Nanobody variants against bacteriophage lambda head decoration protein D

The target, lambda protein D: MDLTLTKESYGGSKLSWLGSRHGVDNARTVTIDRSKLATATVTAGIIPAGTPLAKAGTKVAPYTAAEGEVFVGFLLTDQAVKGGGGDIVAPLIDHGRVIVAKLPVAFTAPTNATSFVFV

The starting nanobody, numbered sequentially along its chain: EVQLVESGGGVVQPGGSLRLSCAASGFSISGKVLYWYRQAAGIERELIASIDKDLNTYYVDSVKGRFTISRDNSENTMYLQMNSLRAEDTGLYYCATIYSTEEEVTVVWGQGTLVTVSS

Computed backbone of the complex, before any changes:
């Protein structure tokens, strides 16, 4: 979908999956462990905003709802994945209201308590 | 309306320095997390540095020790001091922040300022 890139060039990208402005001004900057990215993501060269993230030691990785994963929040901006590149520094929102139907990837809400309200 | 404008890009030799500025208008940067991205030819934007409201800073490994992000809330401006520039630092440099109203949350981008590092 290239229409979004055209809009971003002129000054903004909507985060339509956020149902409130809570947490945006307290976003954390985290490191995404590049070694944990799926081959398809590396081939695409981008991690889209709204990707759910899980704890990966001191870093984070895409959340897949696999057994034992600890969900930590959502990626706030598209992030490049460079060929041969290292880990990716990225903004994470860790609390707020999220409209699950508007997320750009499939999301299974974690069974553990979180700082989000999923709607 | 709301706008970020980058300036300070130019052509420099390897080992040189540049200072980029990001001026905001239509909103206050106070209380916001501010980001610098860069985009090399043929790849997506990469987050390289961030600074939060408490002046905590984060850097991608490739720029640590060479680049310094800072902010001046009274001038509504963010800066990136770039030292020891390398050819791989060539690209468009964008500033960004999350802007929110009661109705929507968006990523606000500047138009970019070009940095060319060549001998």

All structures and outcomes here come from computed predictions, not measurements.

Trial 1. Is T106K predicted to make a better, worse or equivalent binder?

Result: Far worse. In CDR3, Thr106 rests against the target's Ser13 and Lys14. With lysine, no reliable binding arrangement emerges, so there are no new contacts to explain the loss. The starting sequence remains the working design.

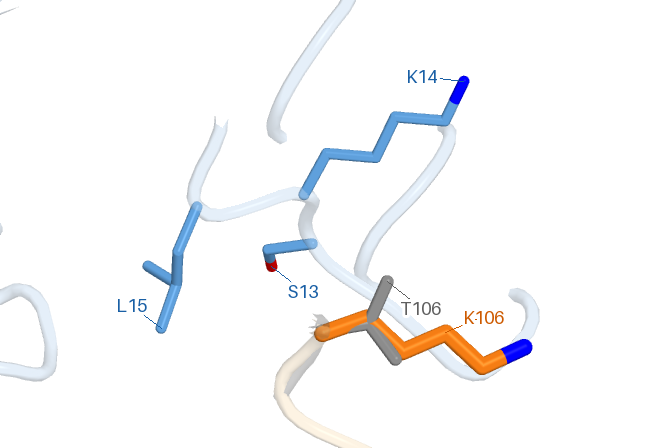
T106K overlaid on the earlier pose, with the old side chain gray, the new one orange, and target Ser13, Lys14 and Leu15 blue. In every panel, a dashed line is a polar contact in that particular model; the description keeps to bonds found in a majority of the models.

Trial 2. Does V107S enhance predicted affinity over the working design?

Result: No, it is greatly diminished. CDR3's Val107 makes a backbone hydrogen bond with target Ser13 and nestles against Leu15 and Thr77. The serine variant cannot be placed confidently, perhaps because a small polar group cannot replace that nonpolar packing.

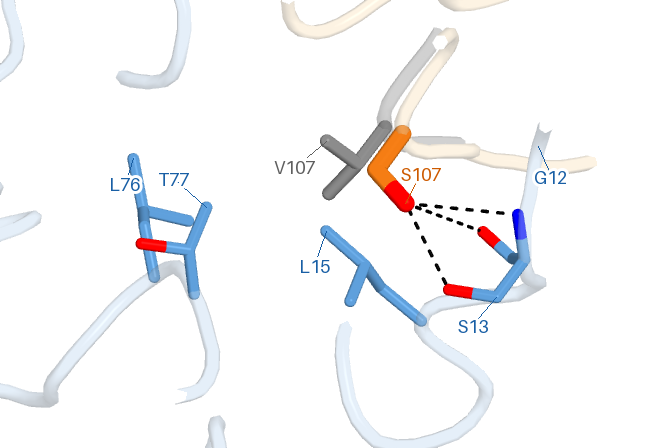
V107S near target Ser13, Leu15 and Thr77.

Trial 3. Could Y35I cost the binder some of its predicted grip?

Result: Yes, the modelled grip loosens sharply. CDR1's Tyr35 lies against target Pro91, and isoleucine leaves the pose uncertain. Aromatic faces pair well with proline rings, which a branched side chain may be unable to imitate.

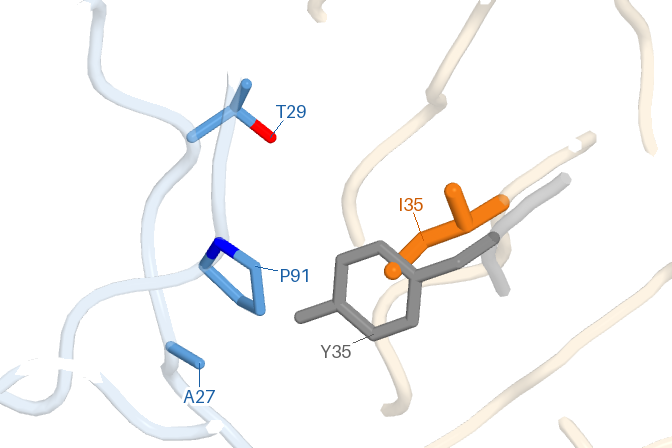
Y35I near target Ala27, Thr29 and Pro91.

Trial 4. Is T106D expected to bind better, worse or about the same?

Result: Far worse. The binder's threonine contacts target Ser13 and Lys14, whereas aspartate yields no dependable pose. Since both charges fare badly here, simple attraction to or repulsion from Lys14 seems an insufficient explanation.

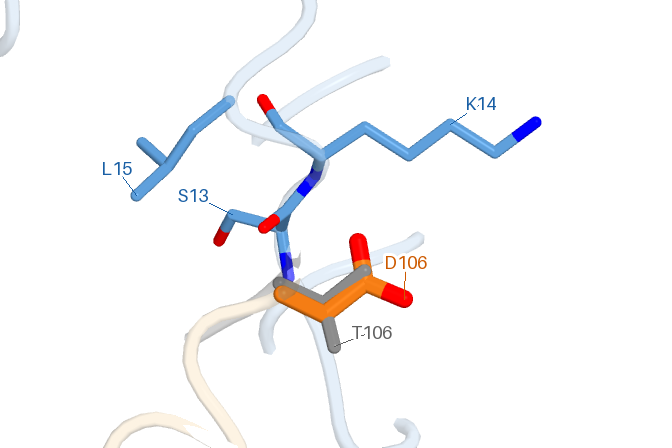
T106D overlaid on the earlier pose, beside target Ser13 and Lys14.

Trial 5. Does Y35W+S100D show enhanced computed affinity?

Result: No, it is diminished. The binder's Trp35 keeps target Pro91 and adds Ala27 and Leu76, while Asp100 in CDR3 touches target Arg21 as serine does. Binder Ile98 trades target Val24 for Leu76. The broader contact does not explain the decline, and neither mutation can be blamed alone.

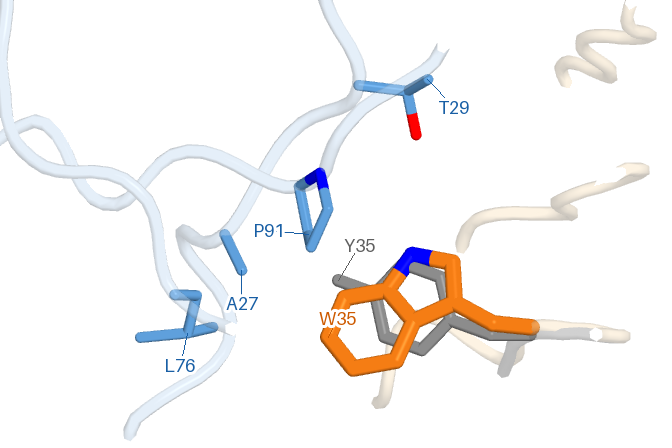
Y35W near target Ala27, Leu76 and Pro91.

Trial 6. Could Y35L+V105Y loosen the modelled grip?

Result: Yes, severely. The binder gives up its ring against target Pro91, along with Val105, which bonds to the backbone of target Leu15 and fits among Leu15, Leu18 and Arg21. No trustworthy pose remains. The missing ring, crowding at position 105, or both could be responsible.

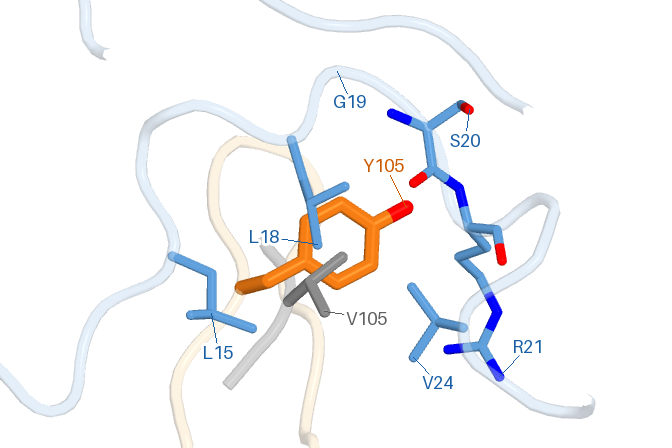
V105Y near target Leu15, Leu18 and Arg21.

Trial 7. Does T106W give a better, worse or equivalent predicted binder?

Result: Better. Tryptophan retains threonine's contacts with target Ser13 and Lys14 and extends to Gly12, while binder Ile98 gains target Leu76. The broad ring plausibly covers more of this target strand. T106W joins the working design.

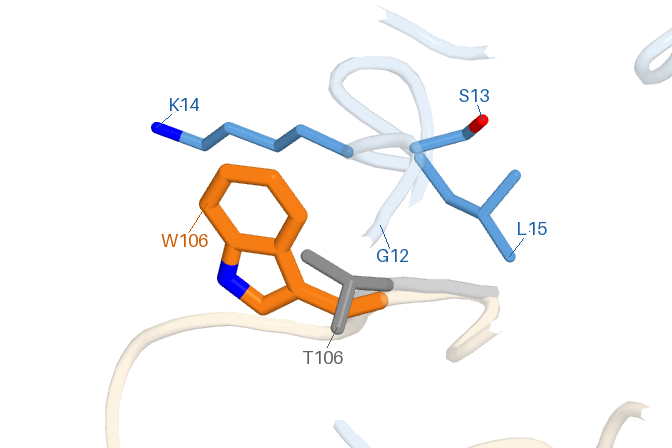
T106W beside target Gly12, Ser13 and Lys14.

Trial 8. Does E102D+W106L raise predicted affinity?

Result: No, it falls. In CDR3, Asp102 forms a salt bridge with target Arg21, which glutamate only grazes. Leu106, however, keeps target Lys14 while losing Gly12 and Ser13. The reduced coverage may outweigh the new bridge, although the two effects are not separated.

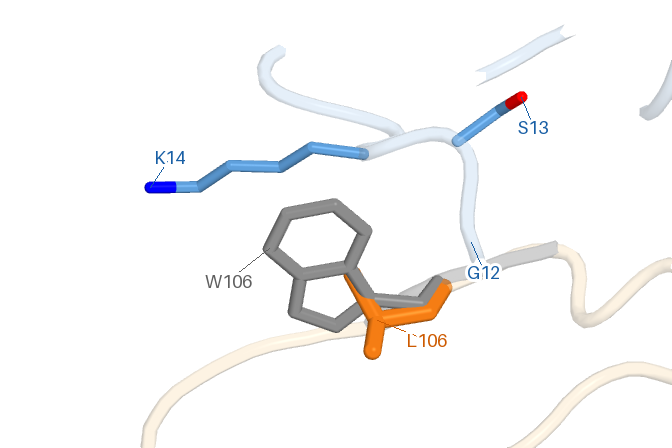
W106L beside target Gly12, Ser13 and Lys14.

Trial 9. Could S50L weaken the binder's predicted hold?

Result: Yes, greatly. CDR2's Ser50 hydrogen-bonds to target Thr29. Leucine still touches that threonine but cannot form the bond, and binder Leu47 loses contact with target Ala90. This spot appears to suit a small polar side chain.

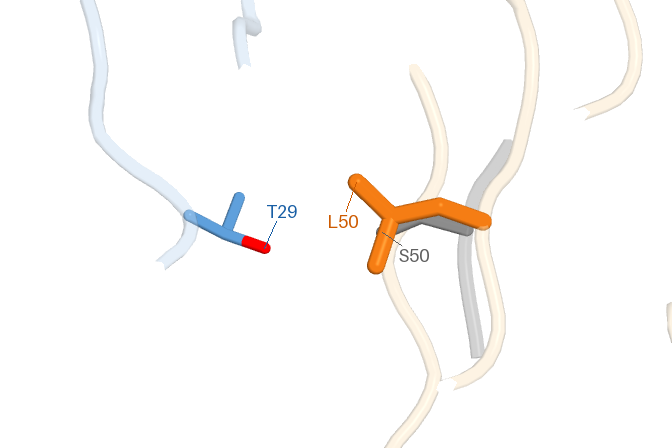
S50L beside target Thr29.

Trial 10. Is V107D computed to be better, worse or equivalent?

Result: Far worse. Aspartate preserves the backbone bond to target Ser13 and adds further hydrogen bonds there, but surrenders valine's packing against Leu15 and Thr77. Binder Trp106 and Trp109 also lose target Gly12. Together with V107S, this suggests that nonpolar contact matters more here than extra hydrogen bonds.

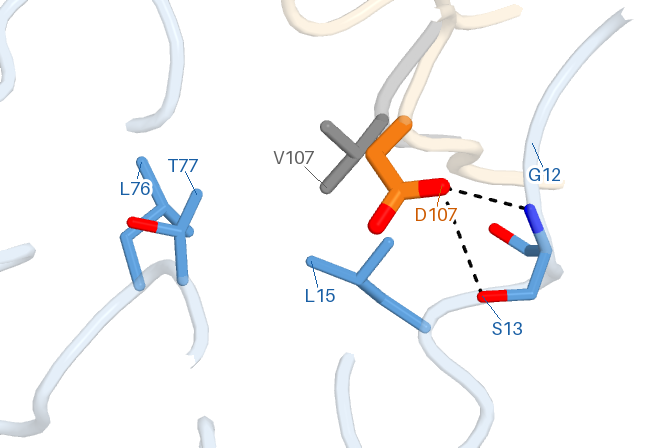
V107D near target Ser13, Leu15 and Thr77.

Trial 11. Does S100V+V108I enhance modelled affinity?

Result: No, it drops steeply. Both CDR3 positions keep their partners: residue 100 meets target Arg21, and residue 108 just brushes Gly11 and Gly12. Binder Val105 loses its contact with Arg21, but that hardly explains so large a drop.

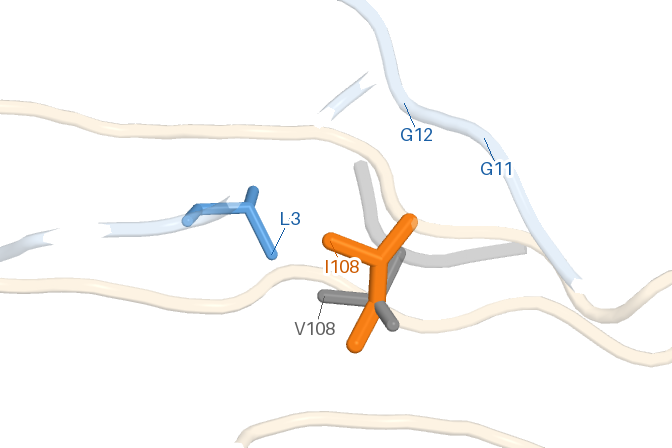
V108I near target Gly11 and Gly12.

Trial 12. Could Y58L+E104D cost some of the expected grip?

Result: Yes, it is predicted to loosen. In CDR2, Leu58 retains tyrosine's contact with target Thr29 and adds Val89. In CDR3, the shorter Asp104 maintains the salt bridge to target Lys14. These contacts offer no clear cause.

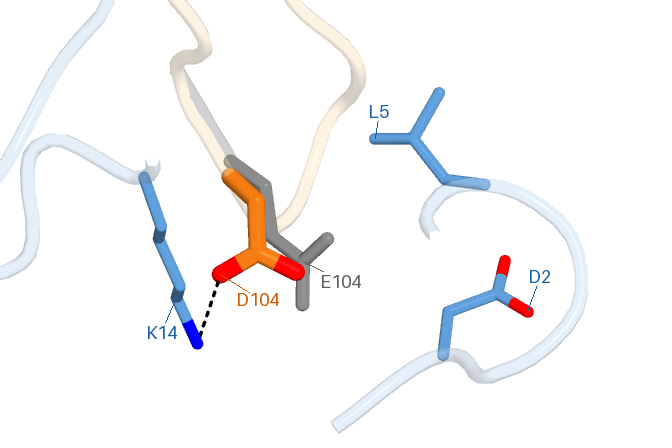
E104D near target Asp2, Leu5 and Lys14.

Trial 13. Is V105G a better, worse or equivalent binder in the prediction?

Result: Far worse. Glycine keeps the backbone bond to target Leu15 but has no side chain to fill the space among Leu15, Leu18 and Arg21. Binder Trp106 also loses target Ser13. Lost packing is the likely cause, possibly compounded by a floppier loop.

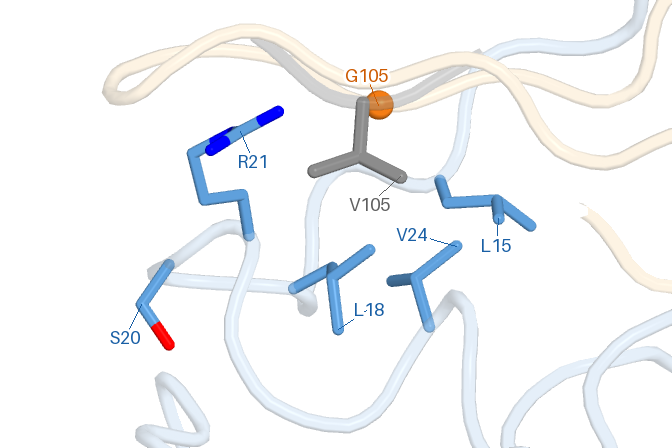
V105G near target Leu15, Leu18 and Arg21.

Trial 14. Does I98F improve on the working design's predicted affinity?

Result: Yes, it is enhanced. CDR3's Ile98 touches target Val24 and Leu76, while phenylalanine also reaches Leu15, Thr77 and Pro91. The ring seems to fill this largely hydrophobic patch well enough to offset a lost hydrogen bond between binder Tyr37 and target Gln79. I98F is carried forward.

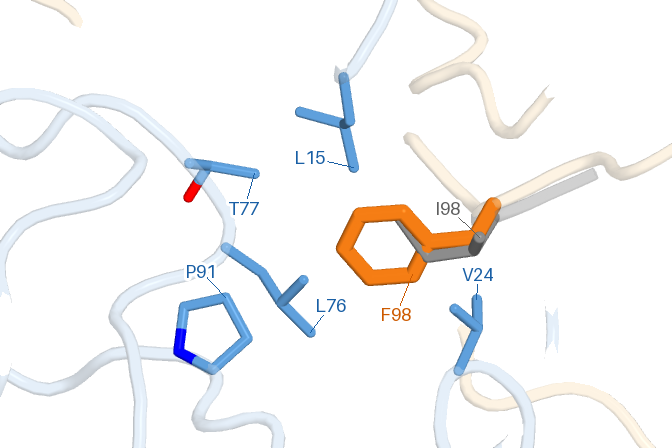
I98F among target Leu15, Val24, Leu76, Thr77 and Pro91.

Trial 15. Could the reversion W106T slacken the computed grip?

Result: Yes, it slackens. Threonine still meets target Ser13 and Lys14 but misses Gly12, and binder Val107 loses its packing against target Leu15 and Thr77. Tryptophan may therefore help seat its neighbour as well as cover the strand, and it stays.

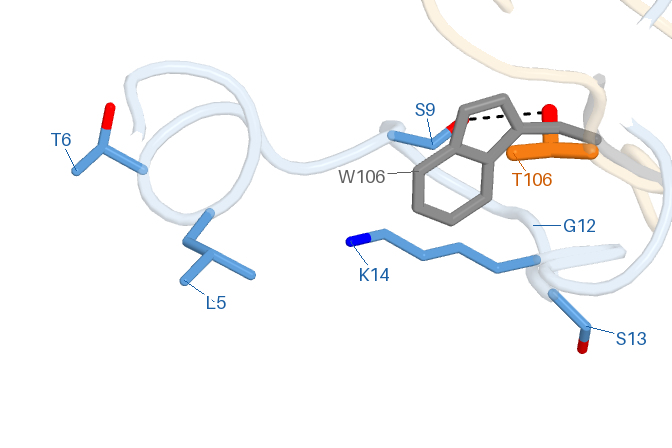
W106T beside target Gly12, Ser13 and Lys14.

Trial 16. Is predicted binding better, worse or unchanged with Y35V?

Result: Far worse. Without the binder's Tyr35 against target Pro91, the complex has no convincing pose. Valine echoes isoleucine, strengthening the inference that a branched aliphatic group cannot stand in for this ring.

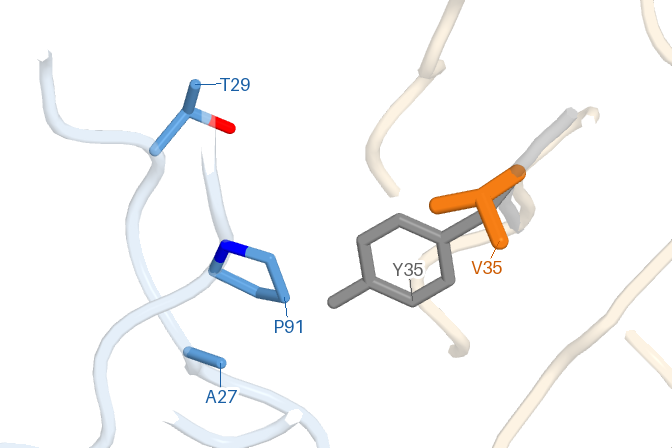
Y35V near target Ala27, Thr29 and Pro91.

Trial 17. Does V33M+S100Q increase expected affinity?

Result: No, it is much reduced. CDR1's Val33 skims target Asp25 and Ala27, and methionine adds only glancing contacts with Val24 and Thr29. Binder Gln100 keeps target Arg21 and gains a hydrogen bond to Asp25. Nothing in these contacts accounts for the loss.

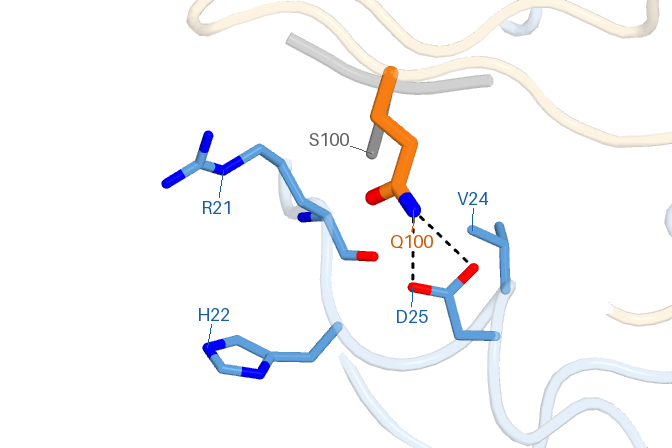
S100Q near target Arg21 and Asp25.

Trial 18. Could S28T+T101F cost the binder some modelled grip?

Result: No, the predicted grip tightens. CDR1's position 28 has no consistent target contact before or after, and CDR3's Phe101 lacks even threonine's faint touch on target Arg21. Binder Glu103 gains a hydrogen bond to the Arg21 backbone, while Trp106 loses target Gly12. An indirect adjustment of the loop is possible, but neither mutation earns the credit alone. Both are kept.

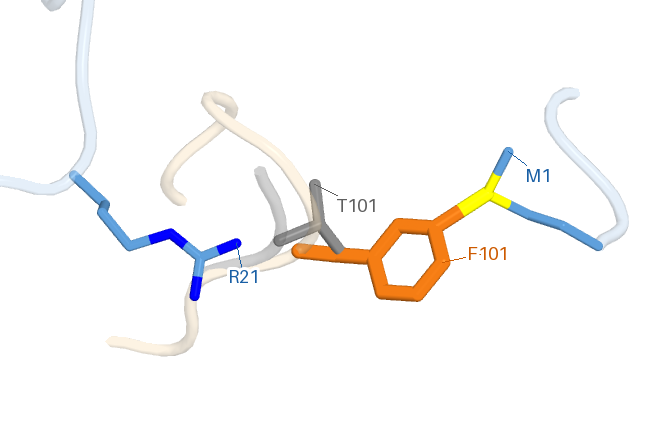
T101F with target Met1 and Arg21.

The best design overall carries S28T+I98F+T101F+T106W. It is predicted to bind far better than the start, with a confidently modelled interface.

Its sequence: EVQLVESGGGVVQPGGSLRLSCAASGFTISGKVLYWYRQAAGIERELIASIDKDLNTYYVDSVKGRFTISRDNSENTMYLQMNSLRAEDTGLYYCATFYSFEEEVWVVWGQGTLVTVSS

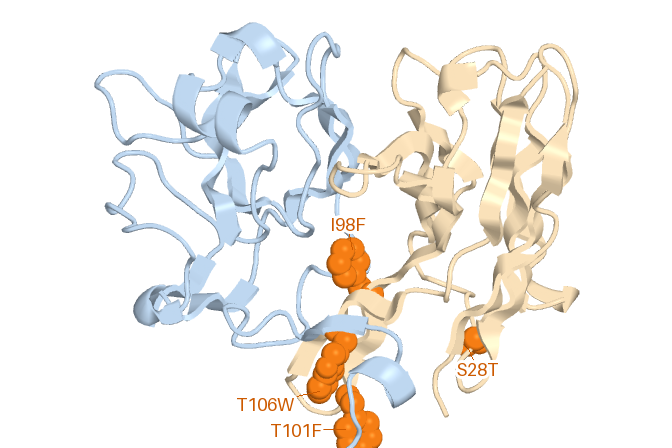
The final complex, with the target pale blue, the binder pale orange, and side chains that differ from the start as orange spheres.

Against this target, the predictions favor a CDR3 that pairs its backbone with target Ser13 and Leu15 and surrounds those bonds with nonpolar packing. That means valines at binder positions 105 and 107, tryptophan at 106 along the target strand, and phenylalanine at 98 in the patch around target Leu15, Val24 and Leu76. Outside CDR3, they favor tyrosine at 35 against target Pro91 and a small hydrogen-bonding serine at 50 facing target Thr29.

The modelled interface also retains salt bridges from binder Lys32, Glu46 and Glu104 to target Asp25, Lys82 and Lys14, respectively, along with framework contacts from Tyr37, Arg45 and Leu47, though no trial isolates their value.

The predictions argue against lysine or aspartate at binder position 106, polar residues at 107, glycine at 105, leucine at 50 and branched aliphatic residues at 35. Ser100 is best left alone, with the caveat that its replacements all come paired with other mutations. An added hydrogen bond or salt bridge is not expected to pay for lost packing along the target strand.